Scientist: The target is a bacterial GrpB family protein: MTAAHPNYRIVEHDPAWAAVFTAERERLAMALGLPPGRIEHIGSTAVPRLGAKPIVDIMAGAESEADYARHASPLAALGYEDRGETVPGTRYIRKAGPPRVNLHLTVFEAPFWVDHLLFRDFLREHGETAREYERLKRRILAEVGPDPPAYNAAKEAFINSVLSRARPGGCA

The starting binder is a nanobody: QVQLVESGGGLVQAGGSLRLSCAASGSILGVGVTGWYRQAPGKQRELVAAIDIDDDTYYADSVKGRFTLSRDNAKNTVYLQMNSLKPEDTAVYYCNVYNRREYWGQGTQVTVSS

Predicted structure:
Amino acid sequence: MTAAHPNYRIVEHDPAWAAVFTAERERLAMALGLPPGRIEHIGSTAVPRLGAKPIVDIMAGAESEADYARHASPLAALGYEDRGETVPGTRYIRKAGPPRVNLHLTVFEAPFWVDHLLFRDFLREHGETAREYERLKRRILAEVGPDPPAYNAAKEAFINSVLSRARPGGCA
Amino acid sequence: QVQLVESGGGLVQAGGSLRLSCAASGSILGVGVTGWYRQAPGKQRELVAAIDIDDDTYYADSVKGRFTLSRDNAKNTVYLQMNSLKPEDTAVYYCNVYNRREYWGQGTQVTVSS
């Protein structure tokens, strides 16, 4: 075990991840001129007691996609590298760690914003569902590794089930 | 529409090397999970190497230490450096990218003679 552990391994939840987010939110709010409420901790590291890759996922909500260009230089000055568009309207922007930070720049209240908060909030409120998600992720990594079609298909069904239950009118 | 084009395949003697390239027609490689798969005649397609959007890599046990995957986001290209090639590495090699959609290249033939 002399090689560095890859960030893709799922580790036990680290309460310090929330503190990393809080400090980074302050830096991002100042640099981007956004209110702190437009900067959210998302993904598995935002769910207490949930094991995750040790990568802090942050979502920033711009007023429109037209604003993205003016954010490029302030983000670069904070050490972020723009990797491109993961889905229409959302930029994937990375900062080296430790821990690494993934910044998802999207439009405030667009579907990406809404769905990621719904998923996070549902898992925060439903501890058994959060544990089911962790077990699923650990099983997939152990059984299929990073085979993209198999890995994504197994995760996507779970995520969609949670979103269906979390949306207004859904069965929690 | 994103297209993936593989190149660099060919005939090589056992112990030799080849470098495969997968060029994307759009900026998809930095934001997707990219993998190299291979399929030998009469066999199922198998994952050889992959790199996710977090730059975490995976290699099949049969190729660990011999194959190296790298990504050049500026050139929209992923490479598979294949060293110490063996006859059992003979297959059609396919590039795959997943980012909400699945994209496949046409494949490039690698033939390793003994």

Where do they meet?

Colleague: Mainly on target strands carrying R83 to V87, Y92, R94 and N102, and on a loop and helix from P146 to N152. Nanobody numbering is sequential along the chain. All structures and changes in binding here are computed, with no measurement to confirm them.

Scientist: What does Y58N do in the binder's CDR2?

Colleague: Y58 rests against target P146. With asparagine, predicted binding is essentially unchanged, and the starting design remains the baseline. N58 touches target V144 instead, perhaps trading one modest contact for another.

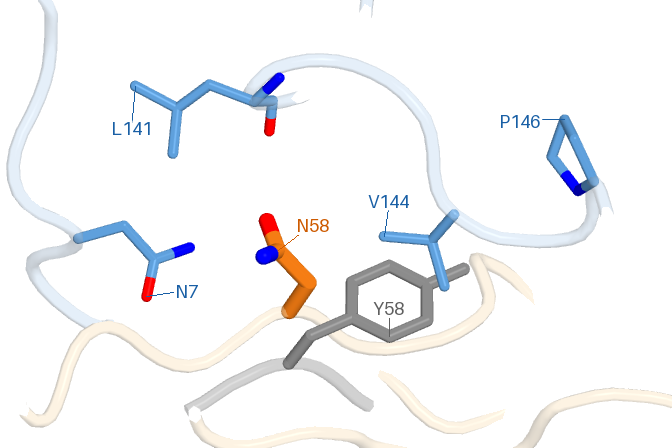
Y58N beside target V144 and P146, with the old side chain gray, the new one orange and target residues blue. Here and below, any dashes link polar atoms that lie close in one sampled model; the description keeps to bonds found in a majority of the models.

Scientist: And D55L/N99S?

Colleague: D55 in CDR2 forms salt bridges with target R83 and R94, while N99 in CDR3 grazes target E85 and T86. The modelled interaction gets much weaker, and no reliable pose emerges. Leucine cannot pair with the arginines, a plausible cost, though the serine may contribute.

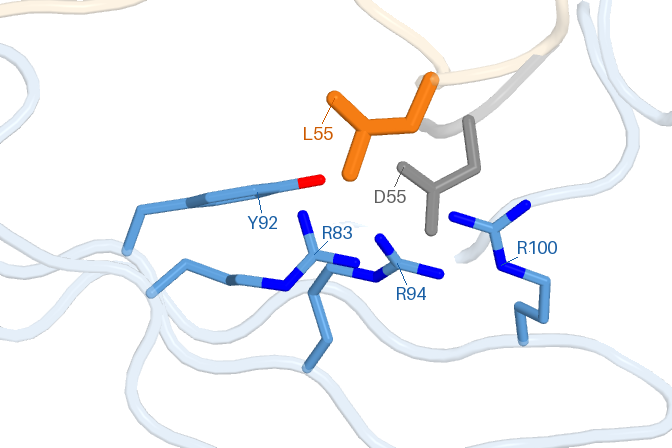
D55L near target R83 and R94.

Scientist: What about D54W, also in CDR2?

Colleague: D54 pairs with target K53, touches I55, and hydrogen-bonds to Y92, N102 and, through backbone, R100. Predicted affinity is higher, making this the baseline. The pose shifts, and W54 lies against target R94, K95, A96 and R100 while keeping the N102 bond. Binder G30 gains a backbone bond to target R83. The broad indole probably buries enough surface to outweigh the lost salt bridges from binder D54 and D52 to target K53.

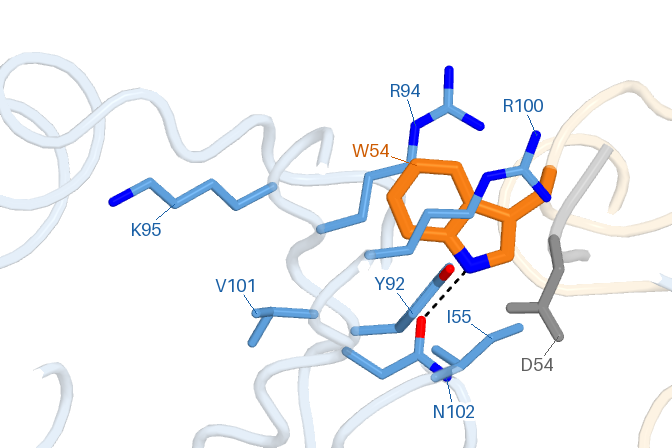
D54W among target R94, K95, R100 and N102.

Scientist: With W54 in place, how does V33P fare?

Colleague: V33 in CDR1 sits against target P148 and P149. The modelled interface deteriorates sharply, leaving no dependable pose. Proline restricts the backbone and removes its amide hydrogen, which this version of the loop may not accommodate.

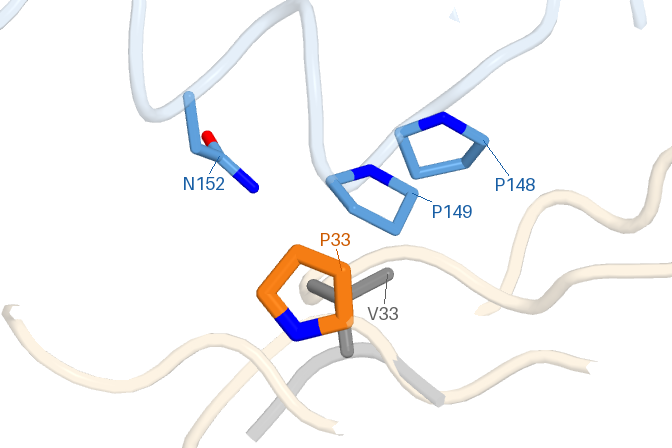
V33P beside target P148, P149 and N152.

Scientist: What happens with Y58R/N99Y?

Colleague: Y58 now touches target M1, H5, Y8, P146 and P148, and N99 hydrogen-bonds to the backbone of target T86. Predicted binding is greatly reduced, and the binder's placement is uncertain. Losing the aromatic packing at 58 or crowding position 99 could each be responsible.

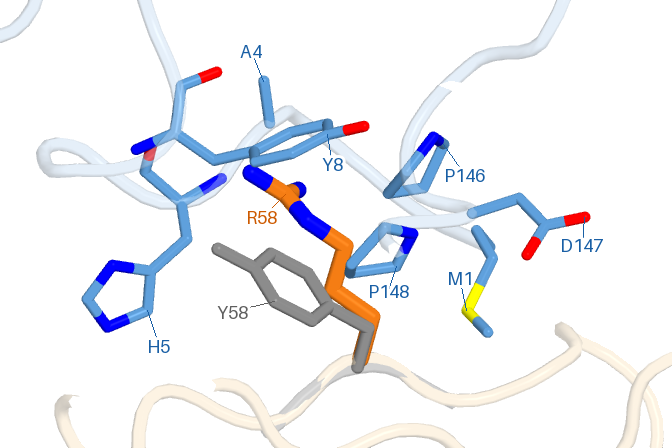
Y58R among target H5, Y8, P146 and P148.

Scientist: And S27T/V31Y, both in CDR1?

Colleague: S27 only brushes target R83 to E85, whereas V31 nestles against target R83 to T86 and Y92. Predicted affinity is far lower. There is no trustworthy pose, but tyrosine may be too large for the valine's space. The threonine's share is unknown.

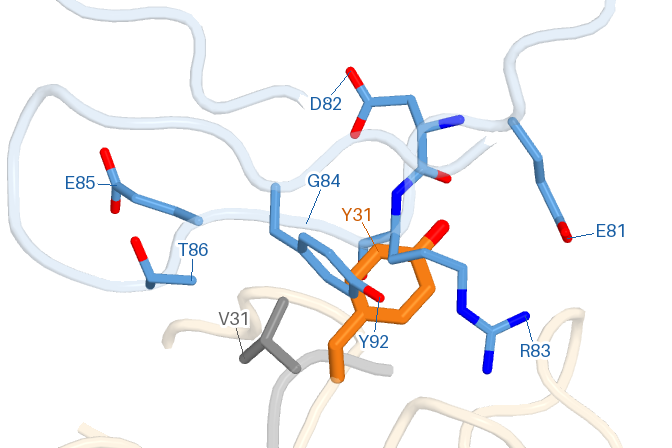
V31Y beside target R83 to T86 and Y92.

Scientist: What does N99H do by itself?

Colleague: N99 has that bond to the target's T86 backbone. The modelled interaction gets weaker. Histidine keeps the bond and adds packing on T86, while binder W54 gains target I55 and binder V31 loses target E85. These contacts do not clearly explain the decline.

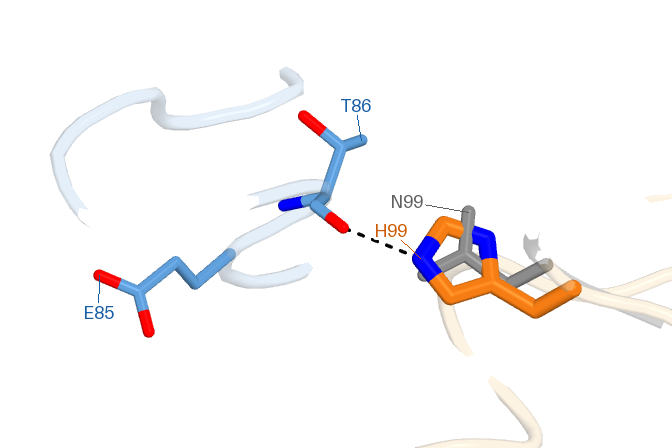
N99H next to target E85 and T86.

Scientist: How about W54E?

Colleague: W54 covers target R94 to A96 and R100, and bonds to N102. Predicted binding is reduced. Glutamate keeps that bond and pairs with target K53, much as aspartate does, but gives up the indole's packing. The bonds from binder G30 to target R83 and binder Y37 to target D147 also go. This spot seems to value broad contact above negative charge.

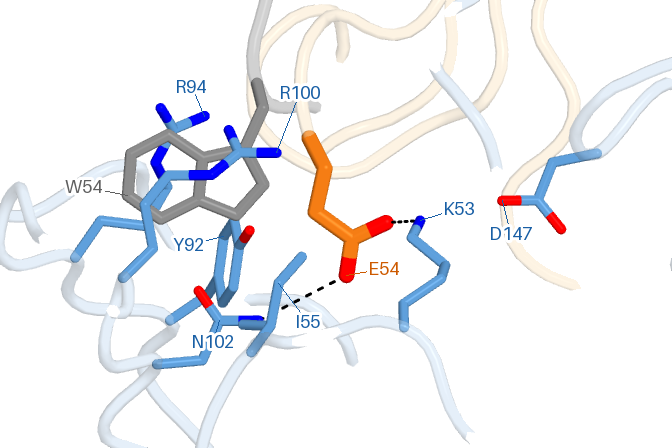
W54E among target K53, I55, R100 and N102.

Scientist: And T57D in CDR2?

Colleague: T57 makes only glancing contact with target H5. The modelled interface deteriorates badly, with no convincing pose. So slight a contact explains little, though another carboxylate near binder D52, D55 and D56 might strain the loop.

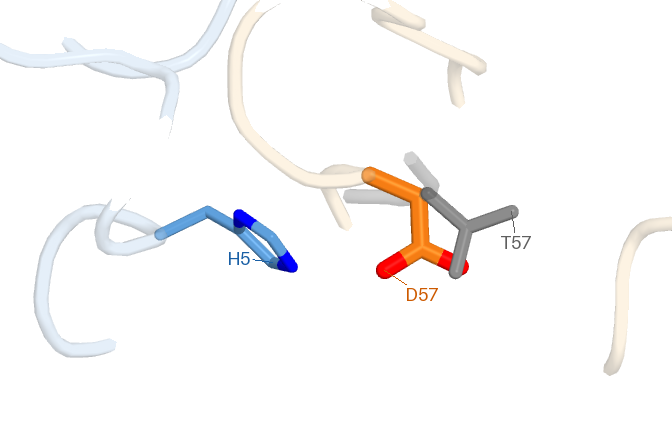
T57D near target H5.

Scientist: What comes of D56S/Y59F?

Colleague: Binder D56 touches target H5, hydrogen-bonds to N7 and forms a salt bridge with target R100. Binder Y59 scarcely reaches target M1 and T2. Predicted affinity is much lower, and the pose is unresolved. Losing the salt bridge is a likely cause, but neither mutation appears alone.

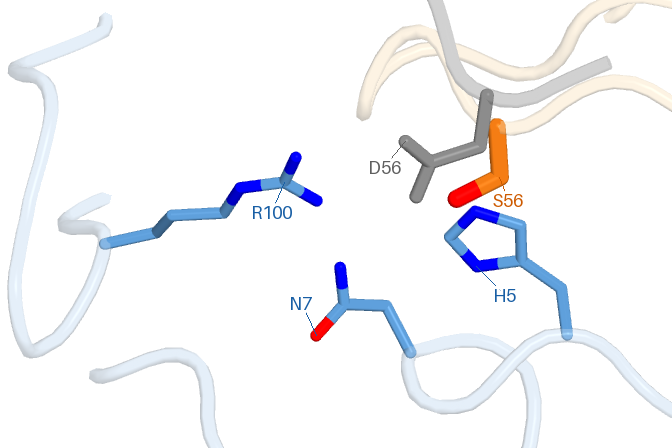
D56S beside target H5, N7 and R100.

Scientist: What about Y98H in CDR3?

Colleague: Y98 lies along the target helix at P149, N152 and A153. The modelled interaction gets weaker. In a shifted pose, H98 touches target P148 and hydrogen-bonds to N152, but binder V33 leaves both target prolines and binder Y37 loses its bond to target D147. The larger ring may help hold this side of the interface in register.

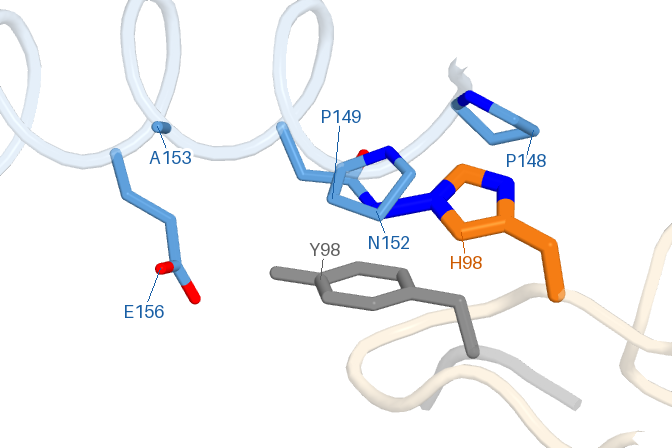
Y98H along target P148, P149, N152 and A153.

Scientist: And I53W/W54S?

Colleague: I53 leans on target Y92 and makes a backbone bond to R94, next to W54's patch on target R94 to A96 and R100. Predicted binding is severely reduced, without a credible pose. Serine cannot supply the indole's surface, and a tryptophan one position earlier may not fit.

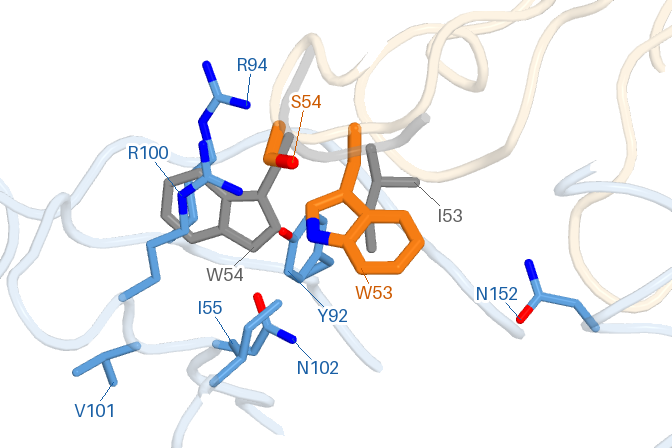
I53W/W54S among target Y92, R94, R100 and N102.

Scientist: How does D55G turn out?

Colleague: In the baseline, D55 forms a salt bridge with target R94. The modelled interaction becomes far weaker, and no pose can be trusted. Glycine removes the charge and loosens the backbone. Together with the leucine design, this suggests that the carboxylate matters.

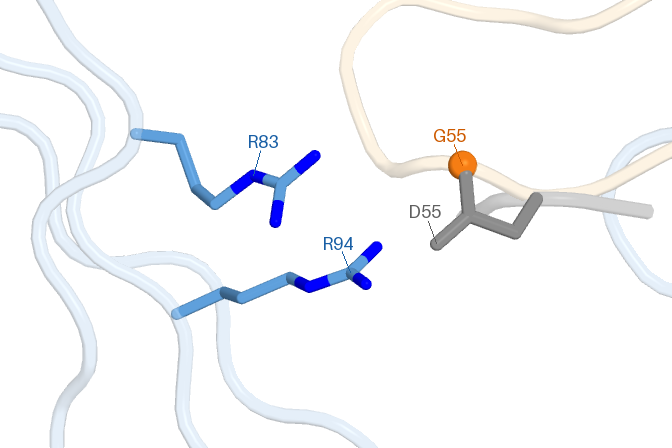
D55G near target R83 and R94.

Scientist: What about S27R/Y59R?

Colleague: Both sit at the rim, S27 by target R83 to E85 and Y59 by target M1 and T2. Predicted affinity is far lower, with no settled placement. Those faint contacts offer no explanation, although repulsion between R27 and target R83 is conceivable.

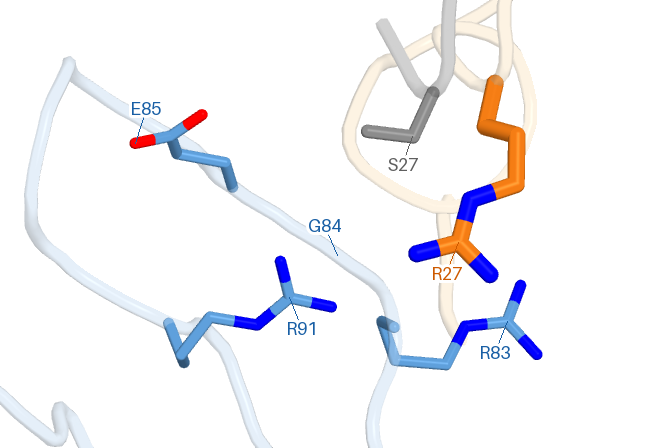
S27R near target R83, G84 and E85.

Scientist: And G30W in CDR1?

Colleague: G30 makes a backbone hydrogen bond to target R83. The modelled interface deteriorates greatly, and the pose is uncertain. The loop may lack room for an indole here.

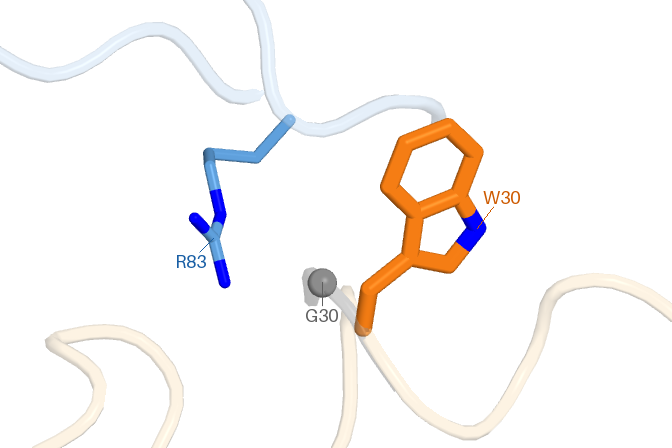
G30W beside target R83.

Scientist: What does G30D do?

Colleague: It replaces the same glycine, bonded to target R83. Predicted binding is strongly reduced, again without a reliable pose. A nearby arginine does not guarantee a salt bridge, and target D82 may repel the new charge.

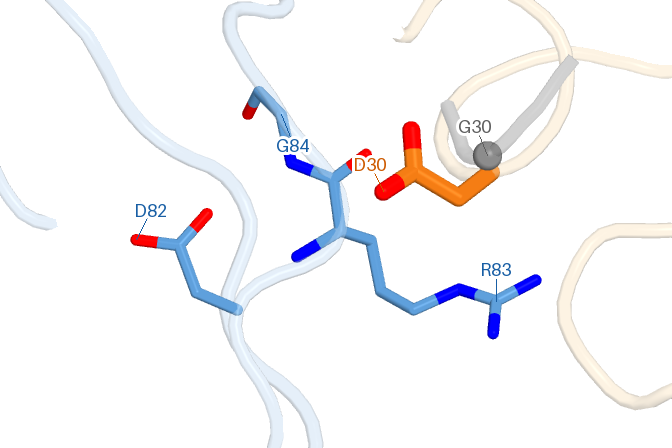
G30D near target D82, R83 and G84.

Scientist: And G30N/V33P?

Colleague: G30 has its bond to target R83, and V33 contacts target P148 and P149. The modelled interface improves, and this design becomes the baseline. N30 and P33 keep those contacts, while binder Y37, D52 and E102 gain packing on target D147, P148 and A153, respectively.

V33P alone is strongly unfavorable in the predictions, so its effect depends on position 30. Asparagine is neutral and tolerates some glycine-like backbone angles, so it may let the loop settle around the proline. G30N never appears alone, leaving its separate effect unknown.

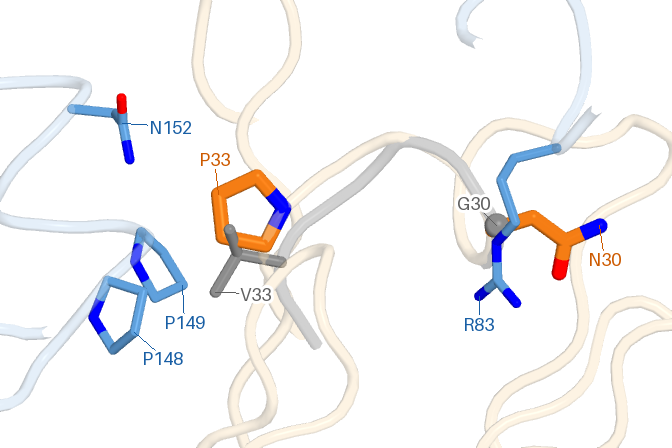
G30N/V33P with target R83, P148 and P149.

Scientist: From that baseline, what does W54H/Y58F do?

Colleague: W54 hydrogen-bonds to target Y92 and N102 and covers R94 to A96 and R100. Y58 touches target H5, Y8, P146 and P148. Predicted affinity is much lower. H54 retains target R100 and N102 and picks up I55, but loses Y92 and R94 to A96, while F58 loses target H5. Reduced coverage probably explains it, though the two effects cannot be separated.

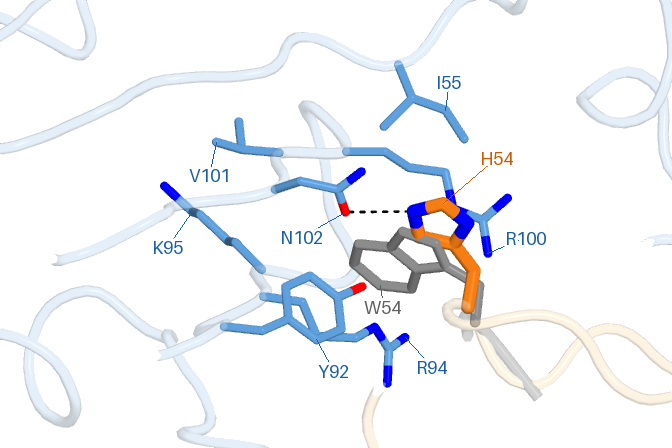
W54H among target I55, Y92, R94, R100 and N102.

Scientist: Which design is best overall?

Colleague: The one carrying G30N/V33P/D54W: QVQLVESGGGLVQAGGSLRLSCAASGSILNVGPTGWYRQAPGKQRELVAAIDIWDDTYYADSVKGRFTLSRDNAKNTVYLQMNSLKPEDTAVYYCNVYNRREYWGQGTQVTVSS

Its predicted binding is greatly improved over the start, with moderate confidence in the modelled interface.

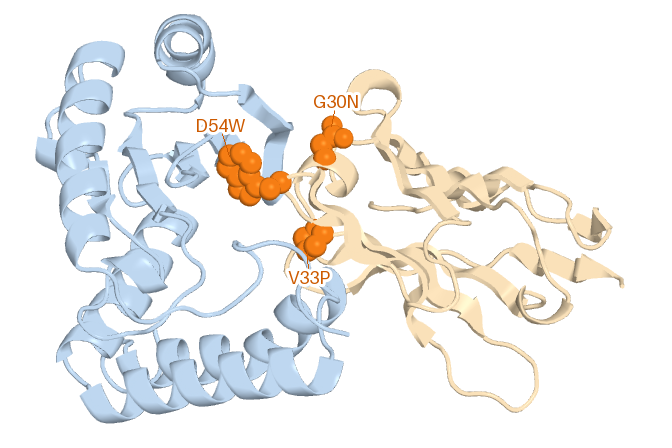
The whole complex, with the target pale blue, the binder pale orange and the G30N/V33P/D54W side chains as orange spheres.

Scientist: So what does this target want from a binder?

Colleague: In CDR2, the predictions favor tryptophan at 54, spread over target R94 to A96 and R100, with isoleucine at 53 against target Y92. They favor aspartate at 55, facing target R83 and R94, and probably at 56, facing target R100. In CDR1, they favor a compact valine at 31 on the target strand, and N30 together with P33, which meets target P148 and P149. In CDR3, they favor tyrosine at 98 along the helix and asparagine at 99 by target T86. Tyrosine at 58 seems worth keeping once W54 is present, though that evidence comes from paired mutations.

The predictions argue against smaller residues in place of W54, removing the charge at 55, tryptophan or aspartate at 30, aspartate at 57, histidine at 98 or 99, and proline at 33 while 30 is still glycine.